The target is the bacterial exodeoxyribonuclease 7 small subunit.

Target sequence: MKFEDGLKKLENIVKTLDDGKIPLDEALNLFKEGLALTKELSKRLDEIEKKVEILIKKEDDVIEKKPFLQEE

Starting antibody Fv, with VH and VL each numbered sequentially: VH: QVQLVQSGAEVKKPGSSVKVSCKASGYTSDLLLMHWVRQAPGQGLEWMGVISLGDGETDYNQRFKGRVTITADESTSTAYMELSSLRSEDTAVYYCARSLALIPYFFYWGQGTLVTVSS VL: DIVMTQTPLSLSVTPGQPASISCRSSRSLLDDFNMNDLHWYLQKPGQSPQLLIYKASFQNIGVPDRFSGSGSGTDFTLKISRVEAEDVGVYYCSQSLEYPPTFGQGTKLEIK

Backbone model:
Amino acid sequence: MKFEDGLKKLENIVKTLDDGKIPLDEALNLFKEGLALTKELSKRLDEIEKKVEILIKKEDDVIEKKPFLQEE
Amino acid sequence: QVQLVQSGAEVKKPGSSVKVSCKASGYTSDLLLMHWVRQAPGQGLEWMGVISLGDGETDYNQRFKGRVTITADESTSTAYMELSSLRSEDTAVYYCARSLALIPYFFYWGQGTLVTVSS
Amino acid sequence: DIVMTQTPLSLSVTPGQPASISCRSSRSLLDDFNMNDLHWYLQKPGQSPQLLIYKASFQNIGVPDRFSGSGSGTDFTLKISRVEAEDVGVYYCSQSLEYPPTFGQGTKLEIK
């Protein structure tokens, strides 16, 4: 499904945790879910980055390559 | 810490109504959902419905539609479940249970309220 | 409604031995991000249910390490590596993928 929907869910998780108003026990569960979602999104991001690099290699034109995604 | 404290046990006659309260102490938020789940003697758990404490929207299990009314009083952090036209089969322990919209499982439960329907 | 089926419905275990409870759903509980909306509760005698495992495999705070959840899609397992006397009660699986949330029939665990 869409990467953007996952990112939106992660943003809502982070906002809820940052608000600091939810009880610790619920915050820990939400934090663990956020970590799992971050892992999945990072995996999909790496897959997208590899596809973009392949496409750039196939172009006849010289295109300045910038990773759209995070640098490692 | 979050606690869900329910009203005391009730004995009712068939055809009457019961209203069970559930007071939440501690944390409050527009993101809270209060659920009602019942358990007949020796039986499993059955979800009855939910209210959103943020906007008062409700959703009911179709098995109870028309007999169950769930309300909330935000100023007292209290949810109510009213079950009408009681039958002997409605004898059960009634639980309130809390979730967040982002955490759709029941992390906090009330102590339960025994409702006995007998002639 | 999503039907949740537990096996066995009753389990008698010698203290210190492992126990395993199966839960099957009528539809996949796997969401778009590889998370399963499957949860496990324990109801000890005379008590309210308490959350043990959420999202199939995440242990709730305060739950002993001997409890673990596994599985994906339609087939899920709760394992207790070493049953203790305090583990007596009824175990329920539950789904929260869609309304109405539904529960399995329960598995009663006893010490023999």

Every structure and every effect on binding described here comes from a computer prediction, and none has been measured.

Q: What does VL Asn60Gln, in CDR-L2, do to the starting design?

A: It is predicted to improve binding and is carried forward. The starting design cannot be placed reliably on the target, whereas in this variant VL Gln60 hydrogen-bonds to target Asn29. The extra methylene may help the amide reach its partner.

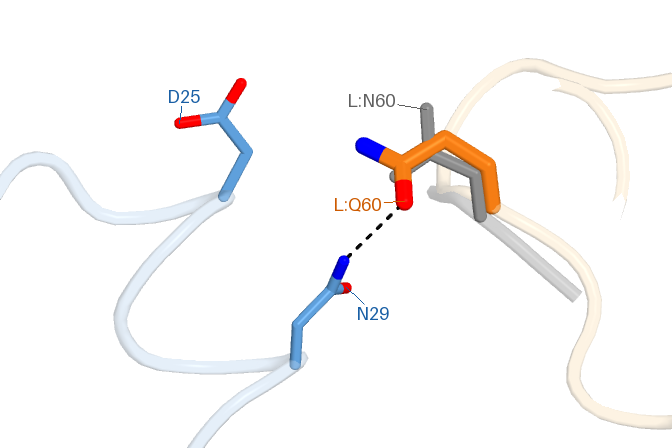
VL Asn60Gln near target Asp25 and Asn29, with the old side chain in gray, the new one in orange and target residues in blue. Dashes in these pictures mark polar contacts in a single prediction; a bond that most other predictions lack is treated as absent in the text.

Q: What happens on adding VH Leu31Gln in CDR-H1 and VH Ile103Leu in CDR-H3?

A: The variant ranks higher, and both mutations are kept. At VH 31, packing against target Thr16 becomes a hydrogen bond to it. VH 103 still lies against target Asn29 and Leu30 but exchanges Glu33 for Glu26. Nonpolar contacts also appear between VH Leu100 and target Ile22, and between VL Phe33 and target Leu41. Either mutation, or both, could be responsible.

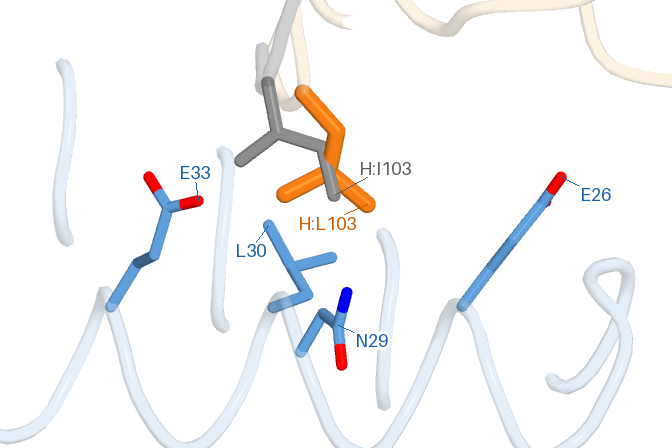
VH Ile103Leu beside target Glu26, Asn29, Leu30 and Glu33.

Q: How does VH Leu102Asp, in CDR-H3, fare?

A: It ranks far lower than the best design so far and is dropped. The leucine rests on target Asn12, Ile13 and Leu30. Aspartate gains a salt bridge to target Lys9 but keeps only Ile13 of those three, and VH Leu103, Tyr105 and Phe107 each lose a contact. The ion pair apparently cannot replace hydrophobic packing.

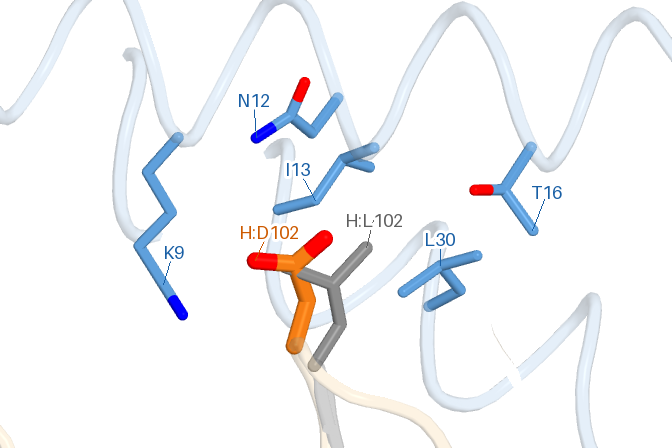
VH Leu102Asp with target Lys9, Asn12, Ile13, Thr16 and Leu30.

Q: What is the effect of VL Lys55Ser, in CDR-L2?

A: It is computed to be unfavorable, so lysine stays. The lysine packs against target Glu33 and forms a salt bridge with it, despite sitting near the like charge of target Lys9. Serine offers Glu33 only a hydrogen bond, and other contacts go too, including that of VL Phe58 with target Lys32. The salt bridge seems worth the nearby repulsion.

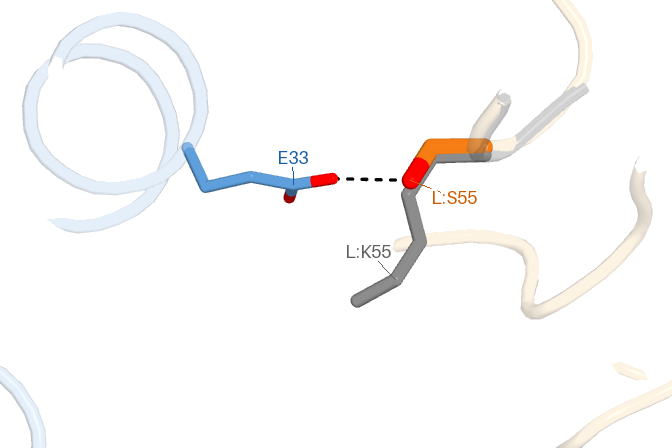
VL Lys55Ser next to target Glu33.

Q: What about VH Leu53Pro, in CDR-H2?

A: It is predicted to impair binding severely and is rejected. Neither residue touches the target consistently, although VH Phe107 and Tyr108 lose their contacts with target Asp25. Proline may distort the loop backbone, but direct contacts do not explain the result.

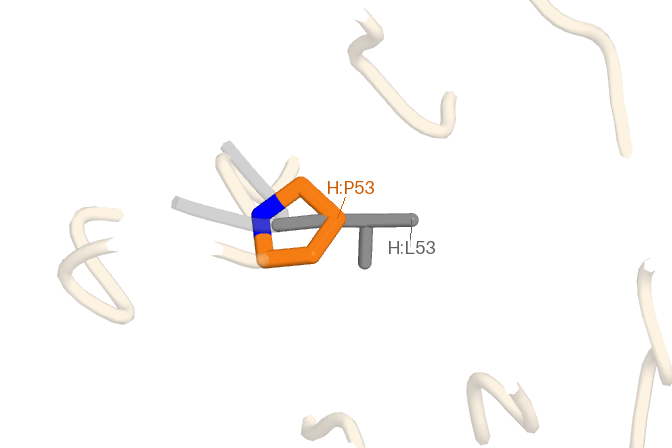
VH Leu53Pro, with no target residue near enough to draw.

Q: How does VH Leu102Pro, in CDR-H3, compare with the best design so far?

A: It ranks far lower, and leucine remains. Proline keeps the contact with target Leu30 but gives up Asn12 and Ile13. VH Tyr105 gains packing against target Glu33, while VH Leu100, Leu103 and Phe107 each lose a partner. As with aspartate, the likely problem is incomplete coverage of the patch that leucine spans, perhaps compounded by a constrained backbone.

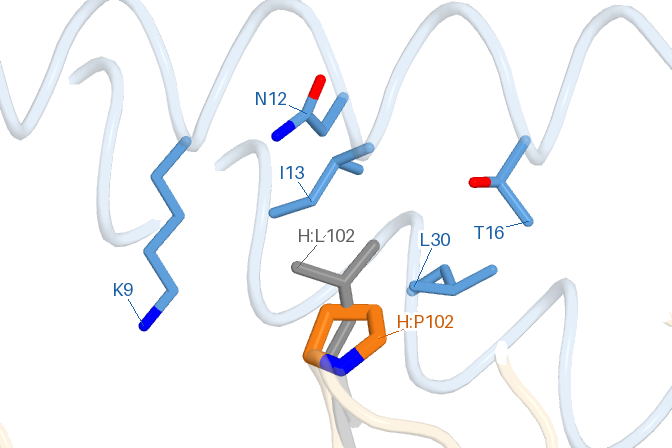
VH Leu102Pro with target Lys9, Asn12, Ile13, Thr16 and Leu30.

Q: What comes of VH Leu100Ile, also in CDR-H3?

A: Predicted binding is essentially unchanged, and the mutation is not adopted. Leucine touches target Ile22 and Glu26, and isoleucine only Ile22. The position appears to accept either branching pattern.

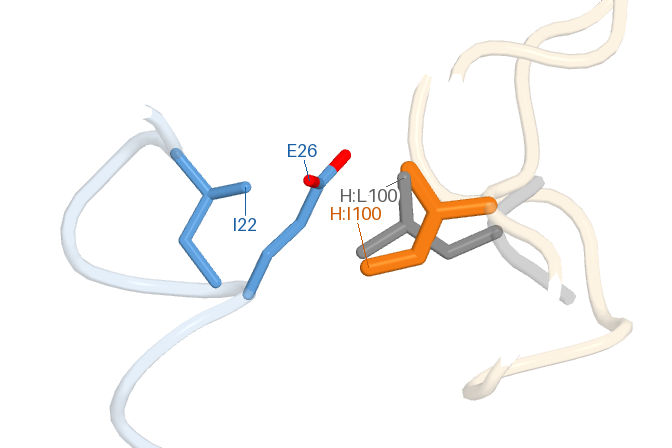
VH Leu100Ile beside target Ile22 and Glu26.

Q: Where does VH Tyr27His, in CDR-H1, rank?

A: It comes out about level, so tyrosine stays. Both rings lie against the target loop of Lys21, Ile22 and Pro23, and histidine adds a hydrogen bond to the Lys21 backbone. The shared ring packing may matter more than that extra bond.

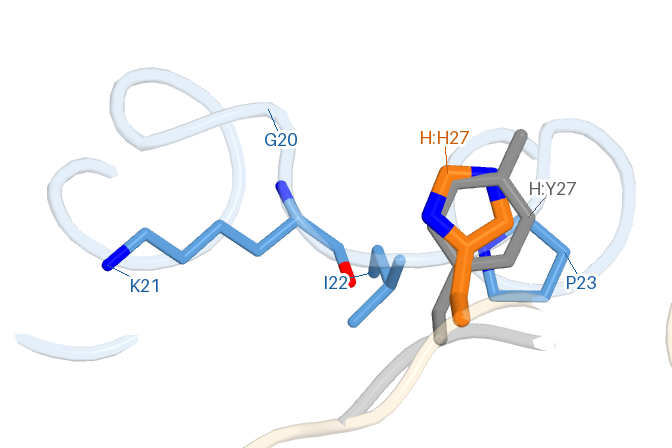
VH Tyr27His against target Gly20, Lys21, Ile22 and Pro23.

Q: What does VH Leu103Arg do in CDR-H3?

A: It is computed to be highly unfavorable and is discarded. Leucine fits against target Glu26, Asn29 and Leu30, whereas the arginine variant has no dependable binding geometry from which to read contacts. Despite the acidic residues nearby, a long, charged side chain may not fit this spot.

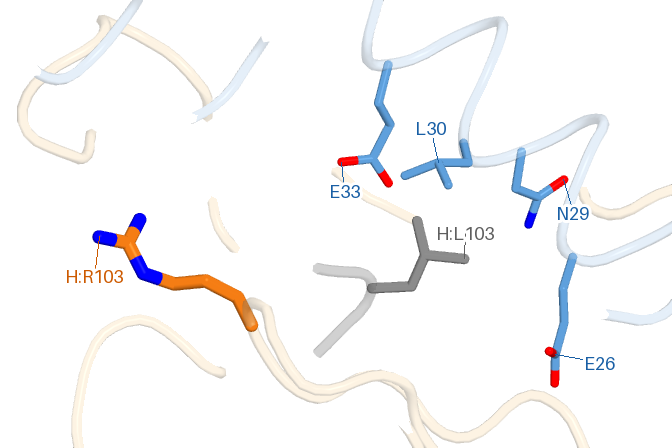
VH Leu103Arg, overlaid on the earlier design's pose, with target Glu26, Asn29, Leu30 and Glu33.

Q: What follows from VH Phe107Tyr, which adds a hydroxyl in CDR-H3?

A: The mutation is predicted to diminish binding and is not kept. Phenylalanine contacts target Asp25, Glu26 and Asn29, while tyrosine engages only Asp25, by packing and a hydrogen bond. The hydrogen bonds from VH Tyr105 to target Asn29 and from VH Tyr108 to target Asp25 disappear. Accommodating the larger, more polar ring may unsettle its neighbors.

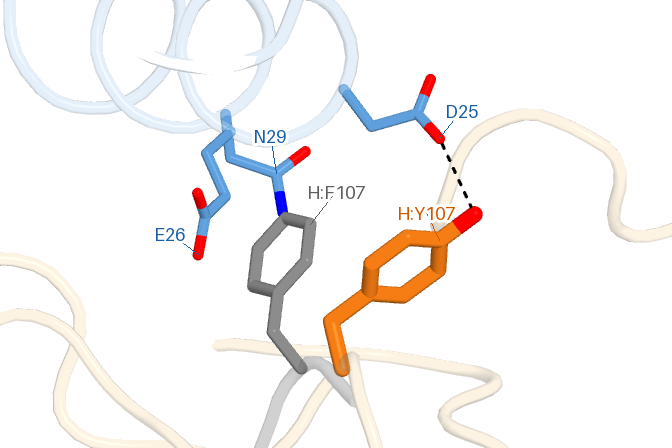
VH Phe107Tyr near target Asp25, Glu26 and Asn29.

Q: How do VH Arg98Lys and VH Tyr108Trp, at opposite ends of CDR-H3, fare together?

A: The pair ranks lower, and neither is retained. Lysine preserves the salt bridge that arginine makes with target Glu26. Tryptophan hydrogen-bonds to that glutamate but lacks the tyrosine's packing against target Pro23 and Glu26 and its hydrogen bond to Asp25. Lost packing is a plausible cause, though the two mutations cannot be judged separately.

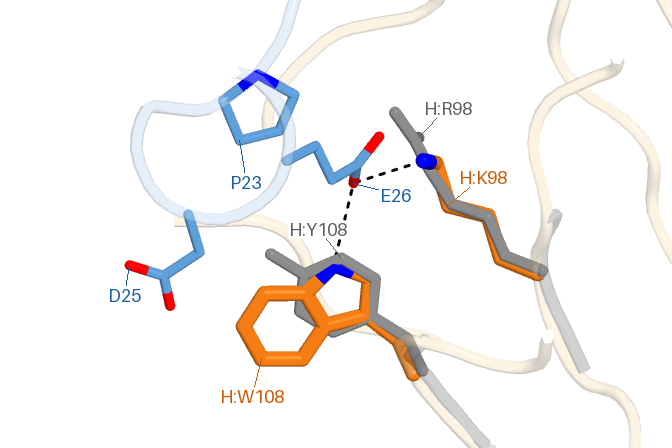
VH Arg98Lys and VH Tyr108Trp with target Pro23, Asp25 and Glu26.

Q: What is predicted for VL Phe33Arg, in CDR-L1?

A: It is predicted to impair binding, so phenylalanine stays. The ring covers target Asp5, Gly6, Leu37 and Leu41. Arginine instead touches target Met1 and forms salt bridges with Glu33 and Glu40. Contacts shift elsewhere too: VH Thr28 gains a backbone hydrogen bond to target Lys21, while VH Tyr105 loses its bond to target Glu33 and VL Asp32 its bond to target Arg44. The new polar contacts seem not to repay the loss of nonpolar coverage.

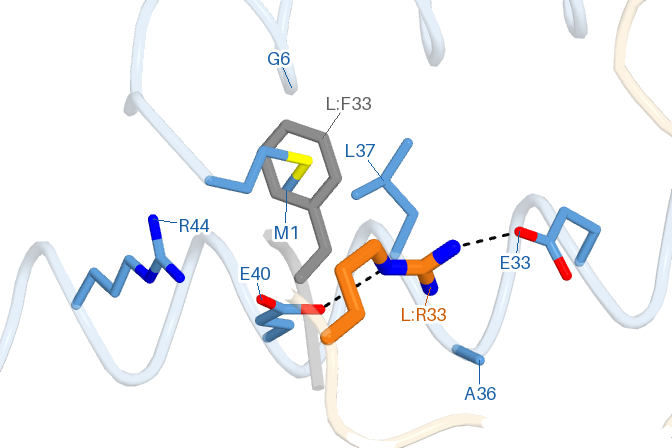
VL Phe33Arg among target Met1, Gly6, Glu33, Ala36, Leu37, Glu40 and Arg44.

Q: And for VL Ile61Lys, in CDR-L2?

A: This variant is computed to be unfavorable and is set aside. Isoleucine's packing against target Asp25 gives way to a salt bridge, and VH Tyr108 loses its hydrogen bond to the same aspartate. VL Phe33 also trades target Leu41 for Lys9. Desolvating and ordering a flexible lysine may cost more than the ion pair returns.

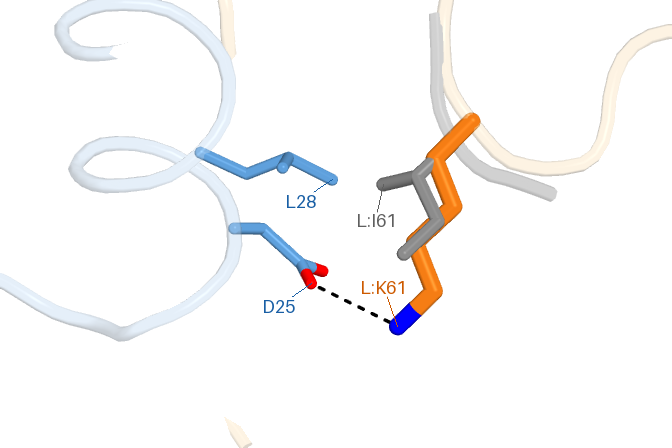
VL Ile61Lys beside target Asp25 and Leu28.

Q: What happens when VL Asp32Glu in CDR-L1 is combined with VL Tyr54Asp in the framework?

A: The variant ranks far lower, and both mutations are dropped. Beforehand, VL Asp32 makes a backbone hydrogen bond to target Arg44, and VL Tyr54 lies against target Asn29 and Glu33, hydrogen-bonding to the former. Afterward, the antibody's placement is uncertain. Replacing a ring with a negative charge beside target Glu33 is a likely culprit, but neither mutation is tested alone.

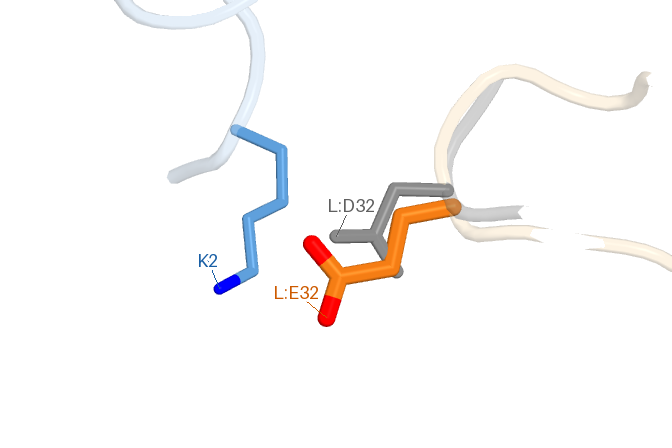
VL Asp32Glu, overlaid on the earlier design's pose, with target Lys2.

Q: What is the effect of VH Phe107Ile, in CDR-H3?

A: It is predicted to boost binding, and the variant becomes the best design so far. Isoleucine keeps the ring's contact with target Glu26 but not those with Asp25 and Asn29. VL Phe33 picks up target Met1, and VH Tyr108 loses its hydrogen bond to target Asp25, which suggests that bond is dispensable. These contacts do not readily explain the gain. Taken with the tyrosine result, it may mean that a smaller nonpolar side chain fits better.

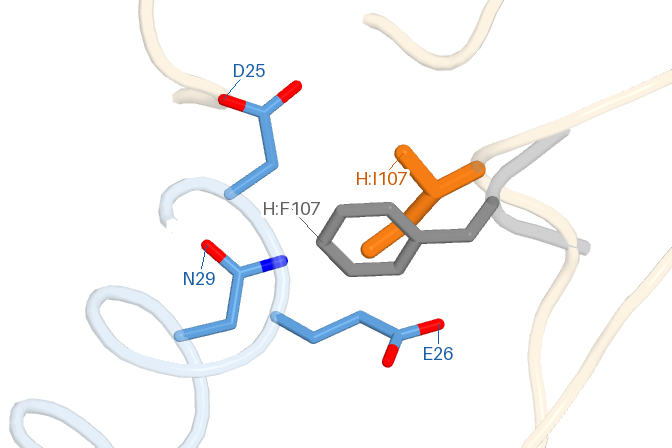
VH Phe107Ile near target Asp25, Glu26 and Asn29.

Q: How does VH Leu102Asp behave with VH Ile107 in the same loop?

A: It ranks lower than the best design so far, and leucine is retained. Aspartate again pairs with target Lys9 and touches Ile13 while losing Asn12 and Leu30. This time the neighboring CDR-H3 contacts survive and VL Lys55 is no longer close to target Lys9, which may be why the penalty is milder.

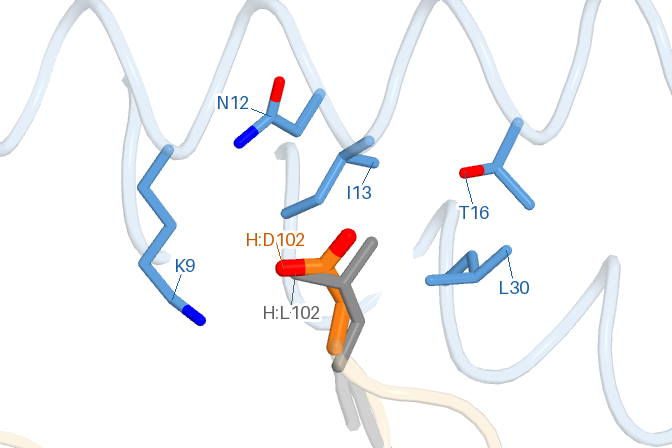
VH Leu102Asp amid target Lys9, Asn12, Ile13, Thr16 and Leu30.

Q: What do VL Leu29Val and VL Leu30Ile do together in CDR-L1?

A: They are computed to be roughly neutral and are not carried forward. Neither position has a lasting contact with the target, before or after. A hydrogen bond appears between VH Tyr27 and target Asp19 without evident benefit.

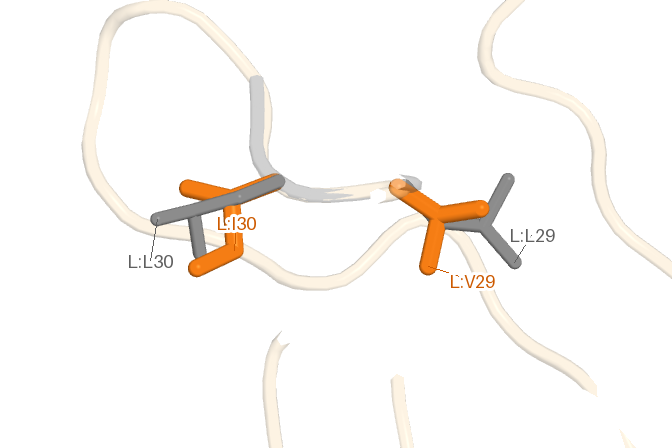
VL Leu29Val and VL Leu30Ile, with no target residue close enough to show.

Q: How does VH Met34Ile, in CDR-H1, fare?

A: It ranks about the same, so methionine stays. Neither side chain makes a persistent contact with the target, and exchanging one hydrophobic residue for another seems to be tolerated here.

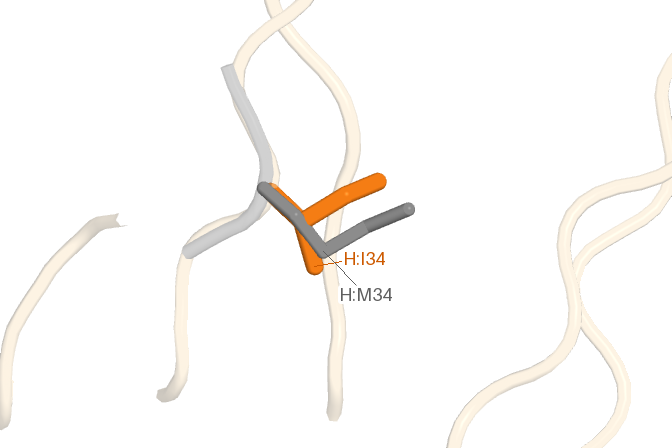
VH Met34Ile, with no target residue within drawing distance.

Q: Which design is best overall?

A: The one carrying VH Leu31Gln, VH Ile103Leu, VH Phe107Ile and VL Asn60Gln. It ranks far higher than the starting design, and its interface is predicted with moderate confidence.

Final sequence: VH: QVQLVQSGAEVKKPGSSVKVSCKASGYTSDQLLMHWVRQAPGQGLEWMGVISLGDGETDYNQRFKGRVTITADESTSTAYMELSSLRSEDTAVYYCARSLALLPYFIYWGQGTLVTVSS VL: DIVMTQTPLSLSVTPGQPASISCRSSRSLLDDFNMNDLHWYLQKPGQSPQLLIYKASFQQIGVPDRFSGSGSGTDFTLKISRVEAEDVGVYYCSQSLEYPPTFGQGTKLEIK

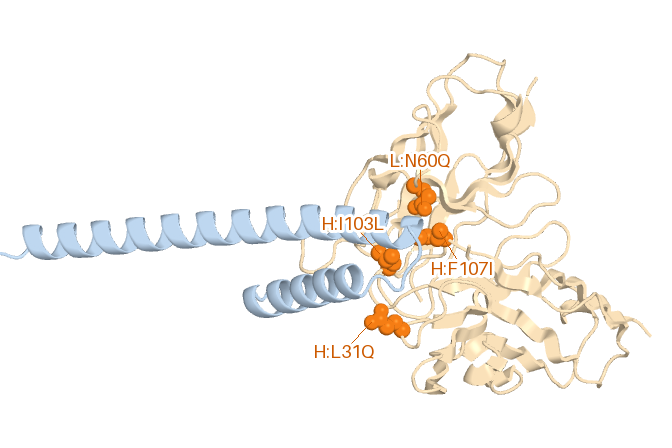
The whole final complex, with the target in pale blue, the binder in pale orange and side chains that differ from the start as orange spheres.

Q: What does this target want from a binder?

A: The predictions favor a largely nonpolar CDR-H3 lying against the target's helices. VH Leu102 covers target Asn12, Ile13 and Leu30, and VH Leu103 covers target Glu26, Asn29 and Leu30. Isoleucine is preferred to phenylalanine or tyrosine at VH 107, while VH 100 accepts leucine or isoleucine. Rings suit the flanks: tyrosine or histidine at VH 27 on the target loop from Lys21 to Pro23, VH Tyr108 on target Pro23 and Glu26, and VL Phe33 on the patch around target Gly6 and Leu37.

The favored polar contacts center on three target residues. Target Glu26 takes a salt bridge from VH Arg98. Target Glu33 takes one from VL Lys55, along with a hydrogen bond from VH Tyr105. Target Asn29 hydrogen-bonds with VH Tyr105, VL Tyr54 and VL Gln60.

The predictions disfavor replacing hydrophobic packing with charge at VH 102, VH 103, VL 33 or VL 61, even where a new salt bridge forms. They also weigh against serine at VL 55, and strongly against proline at VH 53 or VH 102.